# Reading a minibinder interface, mutation by mutation

The target is an AP2 domain-containing protein from Eubacteriales.

Target sequence: MQKKNRESVHDRLHIVDGICVEWLKYRKKRSDSSSGFRGVYKTKRGKYRVTIGFKKMRYQLGTYDTFEEAIDARMKAEVVLHDRFLNAYEKWQEKEKQDPQWAKENPLFFNVHYENGQFDIETNM

Starting minibinder sequence: MPQVIPYFSMEDLVDFLDELIDEGKITVDEGVRYFFLFDEYVENNPEIGGDPKEPLLEFIKQQ

None of these binders has been made or assayed; all structures and effects on binding are predictions.

## Helix 2 and the N-terminal strand

What happens if the binder takes Gly31Met in helix 2 and Ile48Thr in the following loop? The candidate underperforms the start by a wide margin in silico, so the start remains the working design. Gly31 only grazes target Val9, whereas methionine presses against Val9 and Leu13. Thr48 gives up a faint contact with target Arg58. Binder Val14 and Asp15 also lose target His10, suggesting that the added bulk displaces helix 1, although the pair does not isolate that effect.

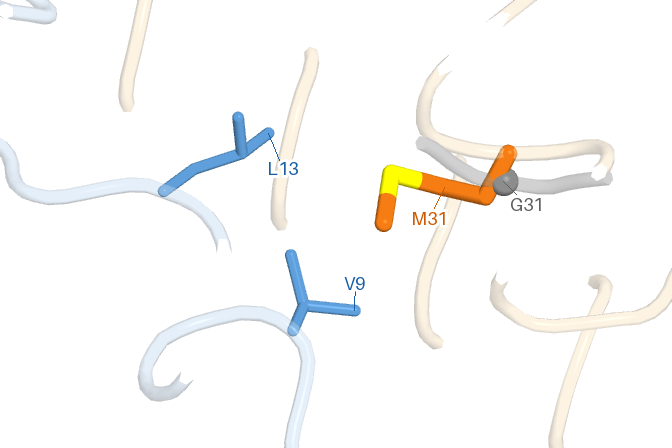
Gly31Met beside target Val9 and Leu13, with the old side chain gray, the new one orange and target residues blue. In every panel, a dashed line is a polar contact in that particular model; the text follows the consensus of the predictions, so the two can differ.

How does the binder fare with Met1Trp at its N-terminus and Val32Trp in helix 2? It greatly underperforms the working design in silico. Trp1 keeps the contact with target Arg49 and adds a hydrogen bond to Gln60. Trp32 trades target Val9 for Leu13, while binder Val28 loses target Arg12. A large indole ring may fit poorly where valine sat, but either mutation could be responsible.

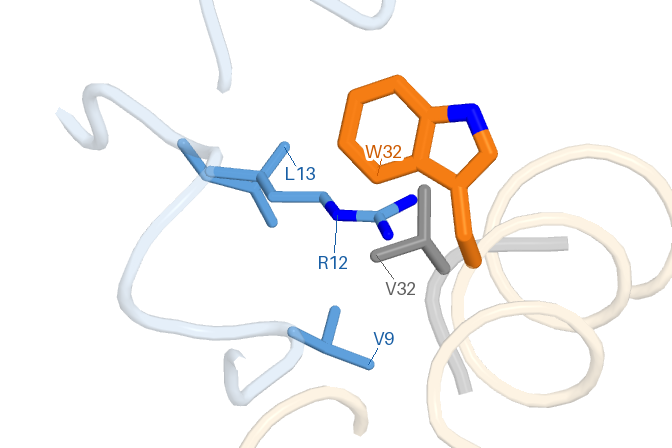
Val32Trp with target Val9, Arg12 and Leu13.

What about shortening two side chains, with Ile5Val in the strand and Glu47Asp in the loop after helix 2? In silico this is a tie, and the working design stays. Val5, like isoleucine, lies against target Arg58 and pairs with its backbone, a bond that needs no particular side chain. Glu47 has only a marginal contact with that arginine, so aspartate has little to lose.

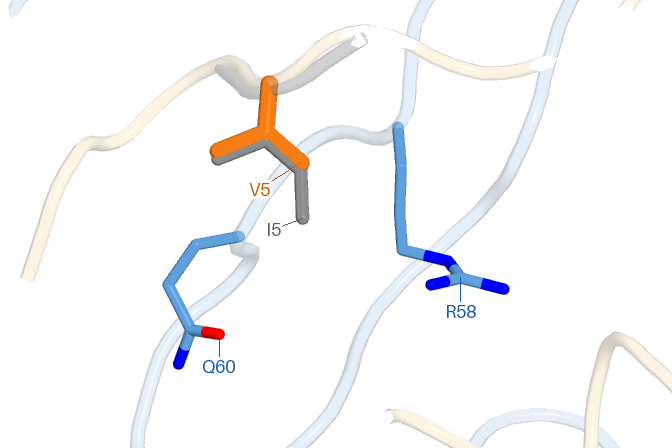
Ile5Val near target Arg58 and Gln60.

Where do Phe36Trp and Glu40Trp, both in helix 2, leave the design? They leave it about level in silico and are not kept. Trp36 still covers target Glu22, Trp23 and Tyr26, though it misses Leu13. Trp40 exchanges a salt bridge to target Arg30 for packing against Arg38. This surface seems to accept another aromatic ring at binder position 36, unless opposing effects are cancelling.

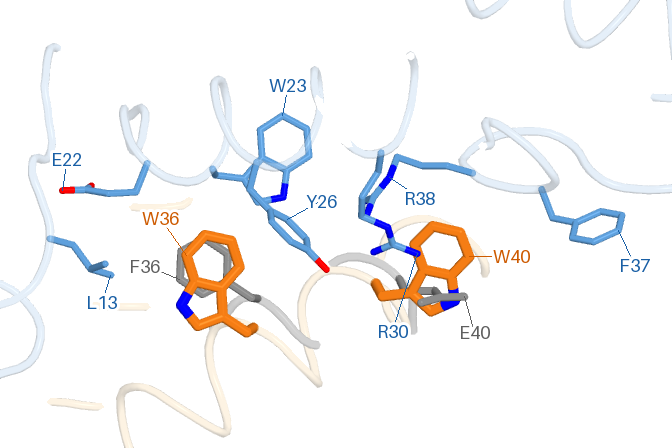
Phe36Trp and Glu40Trp among target Leu13, Glu22, Trp23, Tyr26, Arg30 and Arg38.

## The binding faces of the two helices

What follows from Asp15Pro and Asp18Ala in helix 1? This candidate underperforms in silico. Both aspartates hydrogen-bond to target His10, and Asp18 also bonds to the backbone of target Val9 and His10. Neither replacement can make those side-chain bonds. Proline also lacks the amide hydrogen that holds a helix together, so the cost could come from lost bonds, a distorted helix or both.

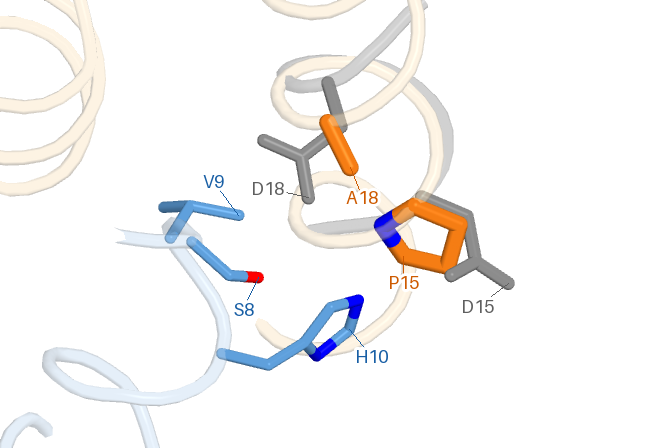
Asp15Pro and Asp18Ala opposite target Ser8, Val9 and His10.

And if Met10Ala in helix 1 is paired with Phe36Val in helix 2? The pair underperforms the working design in silico. Met10 rests against target Ile19, Cys20 and Trp23, which alanine does not reach. Phe36 spans target Leu13, Glu22, Trp23 and Tyr26, while valine retains only Tyr26. Both mutations uncover the target's Trp23, a plausible source of the decline, though their shares cannot be separated.

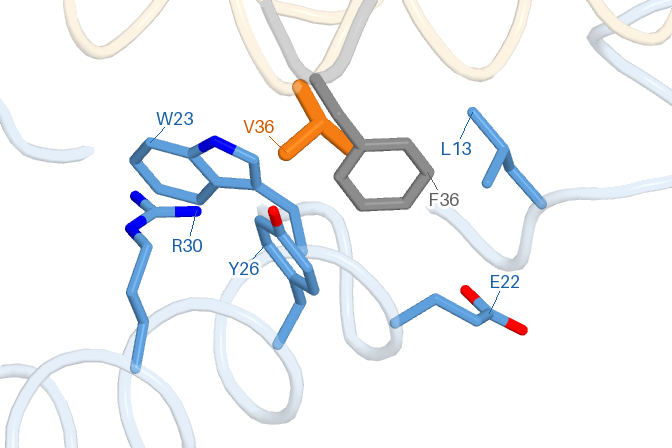
Phe36Val facing target Leu13, Glu22, Trp23 and Tyr26.

How does helix 2 respond to Val28Trp with Val32Glu? In silico, the candidate underperforms heavily. Trp28 keeps valine's contacts with target Glu7, Ser8 and Arg12 and adds a hydrogen bond to the Ser8 backbone. Glu32 largely abandons the packing against target Val9 and Arg12, and binder Asp29 loses its salt bridge to that arginine. A charge in a spot suited to hydrocarbon is a likely problem, but the tryptophan may contribute.

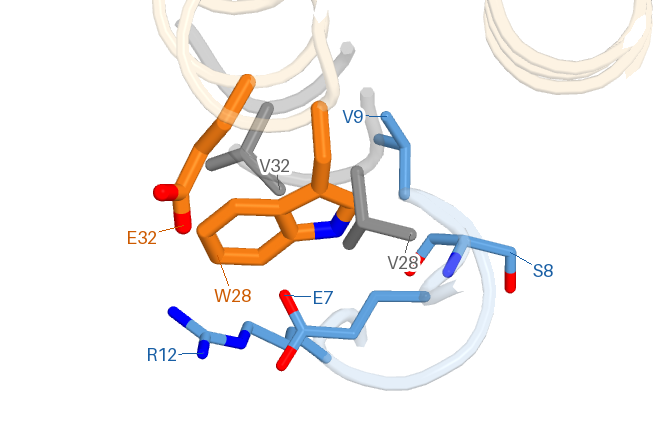
Val28Trp and Val32Glu alongside target Glu7, Ser8, Val9 and Arg12.

## The loop leading into helix 1

What do Ser9Ala in the loop and Glu11Trp in helix 1 do together? They underperform in silico, and neither is kept. Ser9 sits against target Lys56, which alanine scarcely reaches. Trp11 preserves the contact with target Ile15 and adds His10, while distant binder Pro46 loses its backbone hydrogen bond to target Arg58. These mixed changes point to no single cause.

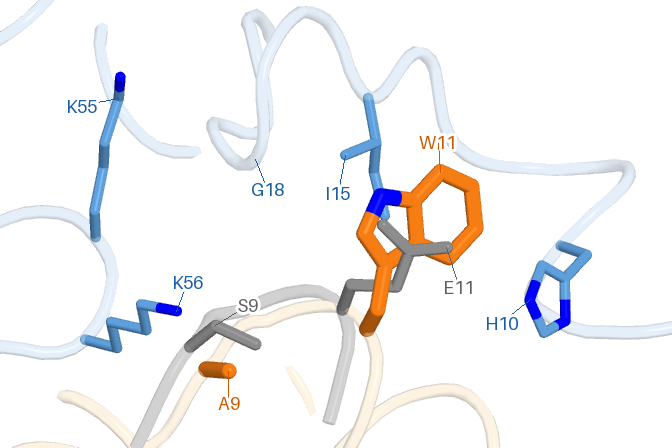
Ser9Ala and Glu11Trp with target His10, Ile15, Lys55 and Lys56.

What is the effect of Tyr7Phe in the same loop, combined with Asp29Gln in helix 2? The candidate roughly matches the working design in silico and does not replace it. Phe7 keeps the backbone bond to target Lys56 and still lies on Met57 and Arg58, but no longer packs against Gly53 or Lys56. Neutral Gln29 loses the salt bridge to target Arg12. Apparently neither the tyrosine hydroxyl nor that bridge is essential.

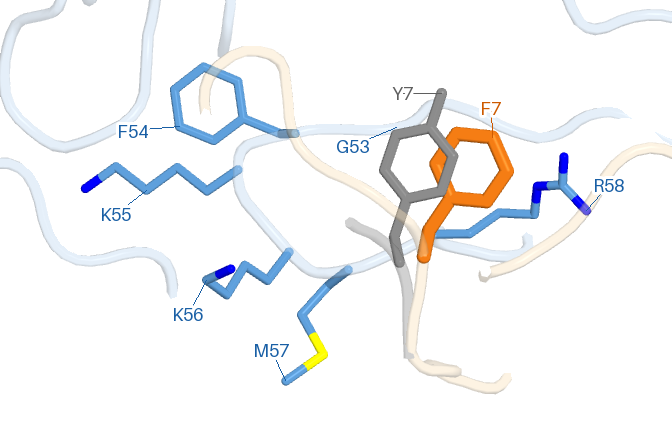
Tyr7Phe against the target segment from Gly53 to Arg58.

How does Met10Asn, at the start of helix 1, do by itself? It outperforms in silico and becomes the working design. Asparagine keeps methionine's contacts with target Ile19, Cys20 and Trp23 and adds a hydrogen bond to the Cys20 backbone. Next door, binder Glu11 gains a backbone bond to target Gly18, although binder Ser9 loses its packing against target Lys56. An amide probably suits this site because it can both fill space and satisfy a polar backbone group.

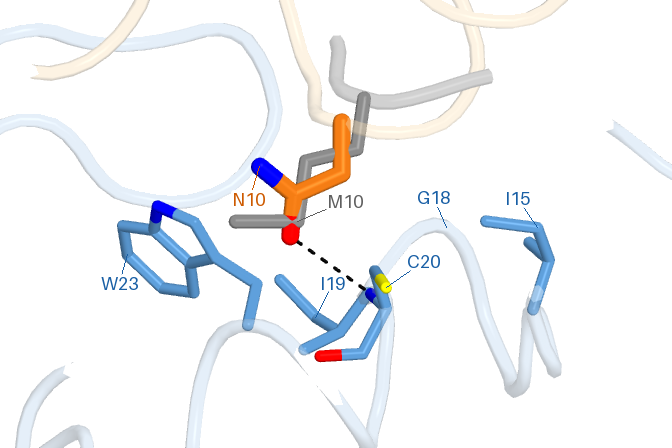
Met10Asn beside target Gly18, Ile19, Cys20 and Trp23.

## The start of helix 2 and the strand

With Asn10 in place, what does Gly31Phe do in helix 2? The candidate underperforms sharply in silico. The ring makes firm contact with target Val9, which glycine hardly meets, but binder Val14 loses Val9 and binder Val28 loses target Glu7 and Ser8. Taken with the earlier methionine, this single mutation suggests that bulk at position 31 crowds other residues off the target.

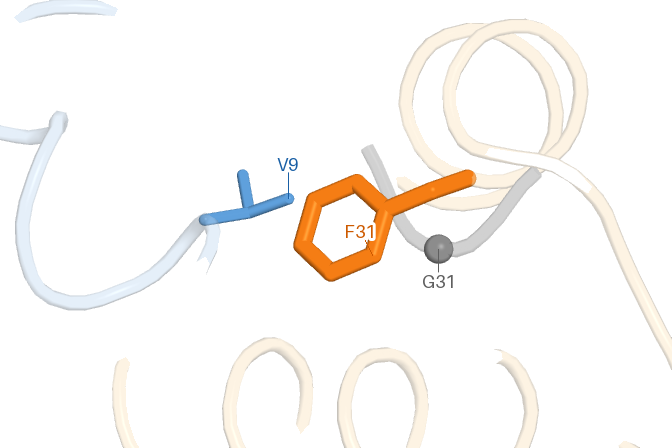
Gly31Phe next to target Val9.

Does moving a side-chain branch, through Ile5Leu in the strand, make a difference? The two perform about equally in silico, so isoleucine stays. Leucine retains the backbone hydrogen bond to target Arg58 but no longer packs against that residue. As with valine, the pairing of backbones appears to matter more than the exact shape of an aliphatic side chain.

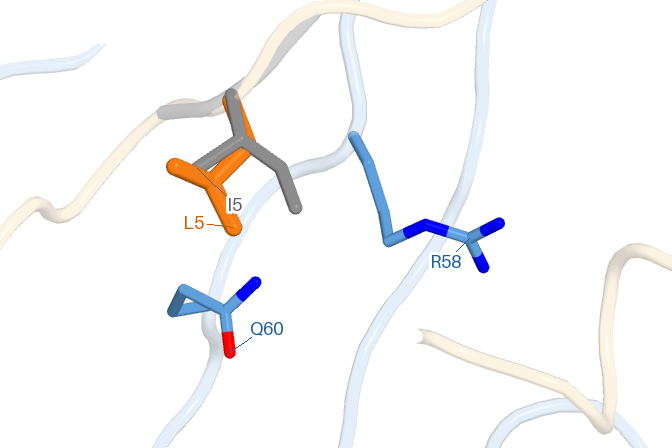
Ile5Leu near target Arg58 and Gln60.

What comes of Val28Asp, early in helix 2? It underperforms the working design in silico. Valine nestles against target Glu7, Ser8 and Arg12. Aspartate replaces that packing with hydrogen bonds to Arg12 and the Glu7 backbone, and brings its negative charge close to that of Glu7. Repulsion and lost packing probably outweigh the new bonds.

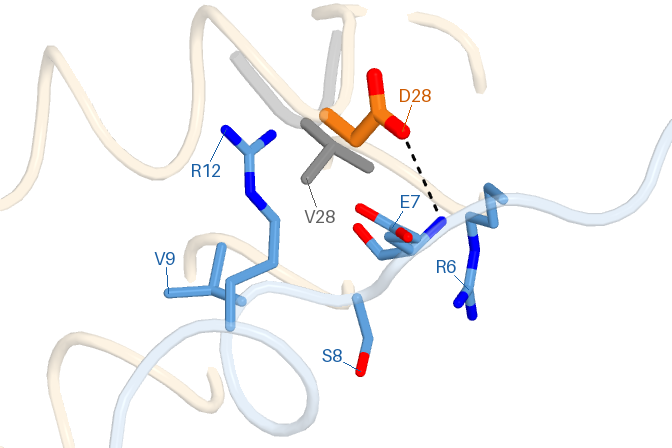
Val28Asp among target Arg6, Glu7, Ser8, Val9 and Arg12.

## Around the target's Trp23

How do Asn10Gln in helix 1 and Asp39Ser in helix 2 compare with the working design? Together they outperform it in silico, and both are carried forward. Gln10 keeps the hydrogen bond to the target's Cys20 backbone and the packing against Cys20 and Trp23, losing Ile19 but gaining a backbone bond to Gly18. Asp39 touches and hydrogen-bonds to target Trp23, whereas serine only brushes it. The contacts do not readily explain the gain, and neither mutation can claim it alone.

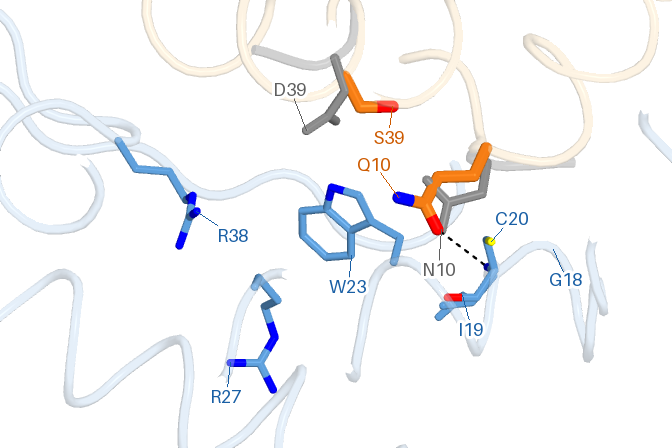
Asn10Gln and Asp39Ser with target Gly18, Cys20, Trp23, Arg27 and Arg38.

What if Gln10Asn restores the shorter amide while Val42Ala trims helix 2? This candidate outperforms in silico, so the working design now carries Asn10, Ser39 and Ala42. Asn10 regains target Ile19 and gives up the Gly18 bond. Val42 has no stable target contact by this stage, while the Ala42 backbone hydrogen-bonds to target Arg58. Binder Ser39 and Glu43 settle against target Trp23, and binder Glu40 bonds to target Tyr26, as both glutamates leave target Arg38. The smaller alanine may let helix 2 reseat, though its effect is not isolated.

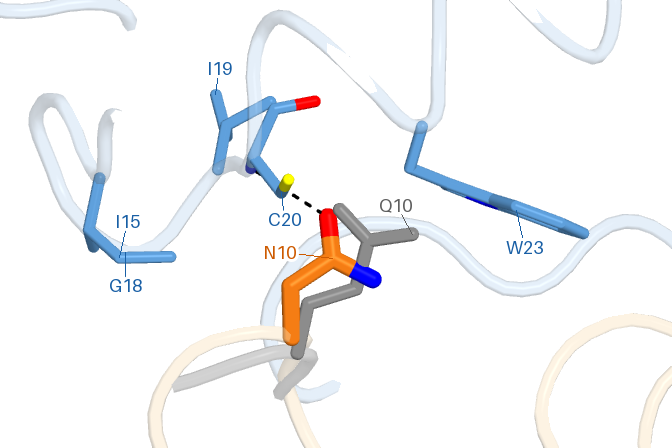
Gln10Asn beside target Gly18, Ile19, Cys20 and Trp23.

How does this version of helix 2 take Phe36Val with Ser39Ala? The result underperforms in silico and is set aside. Ala39 touches target Trp23 as serine does. Val36 also reaches Trp23 but loses target Leu13, Glu22 and Tyr26, and binder Glu40 loses its links to target Tyr26 and Arg30. Both candidates containing Val36 have fallen behind, which suggests a need for a broad ring, although each carries a second mutation.

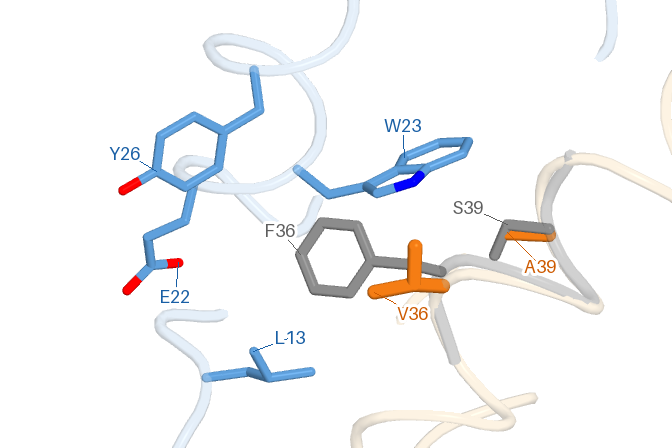
Phe36Val and Ser39Ala facing target Leu13, Glu22, Trp23 and Tyr26.

## The strand, the loops and helix 1

What should we expect from Ile5Trp in the strand and Ser9Asp in the loop after it? In silico, the pair underperforms the working design. Trp5 keeps isoleucine's contacts with target Arg58 and spreads onto Thr51 and Gln60. Asp9 exchanges serine's backbone bond to target Lys55 for a salt bridge to Lys56. Meanwhile binder Asn10 shifts toward target Ile15 and Gly18, losing Ile19 and Cys20. That displacement may cost more than the new contacts return.

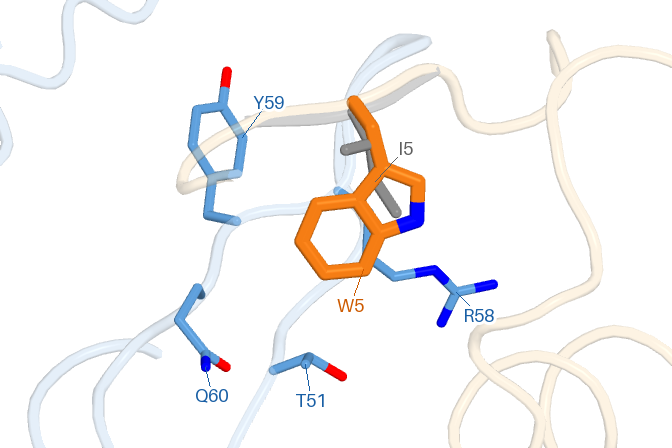
Ile5Trp with target Thr51, Arg58, Tyr59 and Gln60.

Where does a candidate with Asp18Ser in helix 1 and Ile48Val in the loop after helix 2 land? It is about on par in silico, leaving the working design unchanged. Val48 preserves the backbone hydrogen bond to target Arg58. Ser18 loses aspartate's packing and its bonds to the backbone of target Val9 and His10, but binder Ile21 now meets Val9 and binder Val14 moves onto target Leu13 and Ile15, perhaps compensating. Binder Asp15 loses its His10 bond here too, hinting that proline contributed to the earlier Asp15Pro and Asp18Ala result.

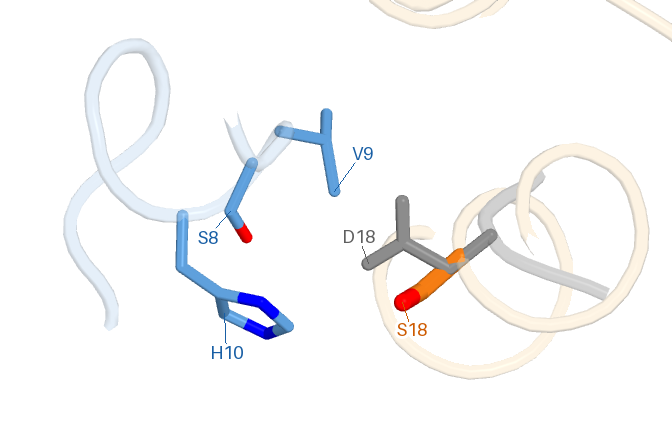
Asp18Ser opposite target Ser8, Val9 and His10.

## The whole interface

The best design of the series carries Met10Asn, Asp39Ser and Val42Ala. It far outperforms the start in silico, and its interface is predicted with confidence.

Final sequence: MPQVIPYFSNEDLVDFLDELIDEGKITVDEGVRYFFLFSEYAENNPEIGGDPKEPLLEFIKQQ

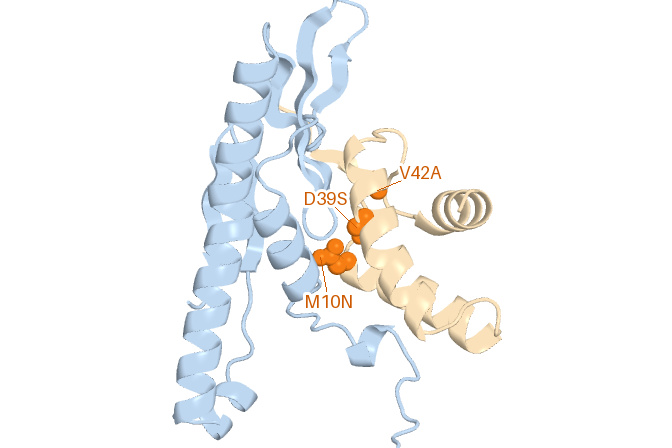
The final complex, with the target pale blue, the binder pale orange and the side chains of Met10Asn, Asp39Ser and Val42Ala as orange spheres.

So what does this target want from a binder? The predictions favor backbone pairing of binder Gln3, Ile5 and Tyr7 with target Gln60, Arg58 and Lys56. Isoleucine, leucine or valine serves at position 5, and tyrosine or phenylalanine at 7.

Around target Cys20 and Trp23, they favor an amide at binder position 10 that packs and also bonds to the target backbone; asparagine there is the only gain shown by a lone mutation. An aromatic ring at 36 and small residues at 39 and 42 are favored as well, on evidence from paired mutations. Near target Val9 and Arg12, the preferred binder surface is compact and nonpolar, with valines at 28 and 32 and glycine at 31.

The predictions argue against bulk at 31 and negative charge at 28. Less directly, they disfavor bulk or charge at 32, proline at 15, alanine at 10 and valine at 36. Added contacts tend not to help predicted binding when they dislodge those that neighboring residues already make.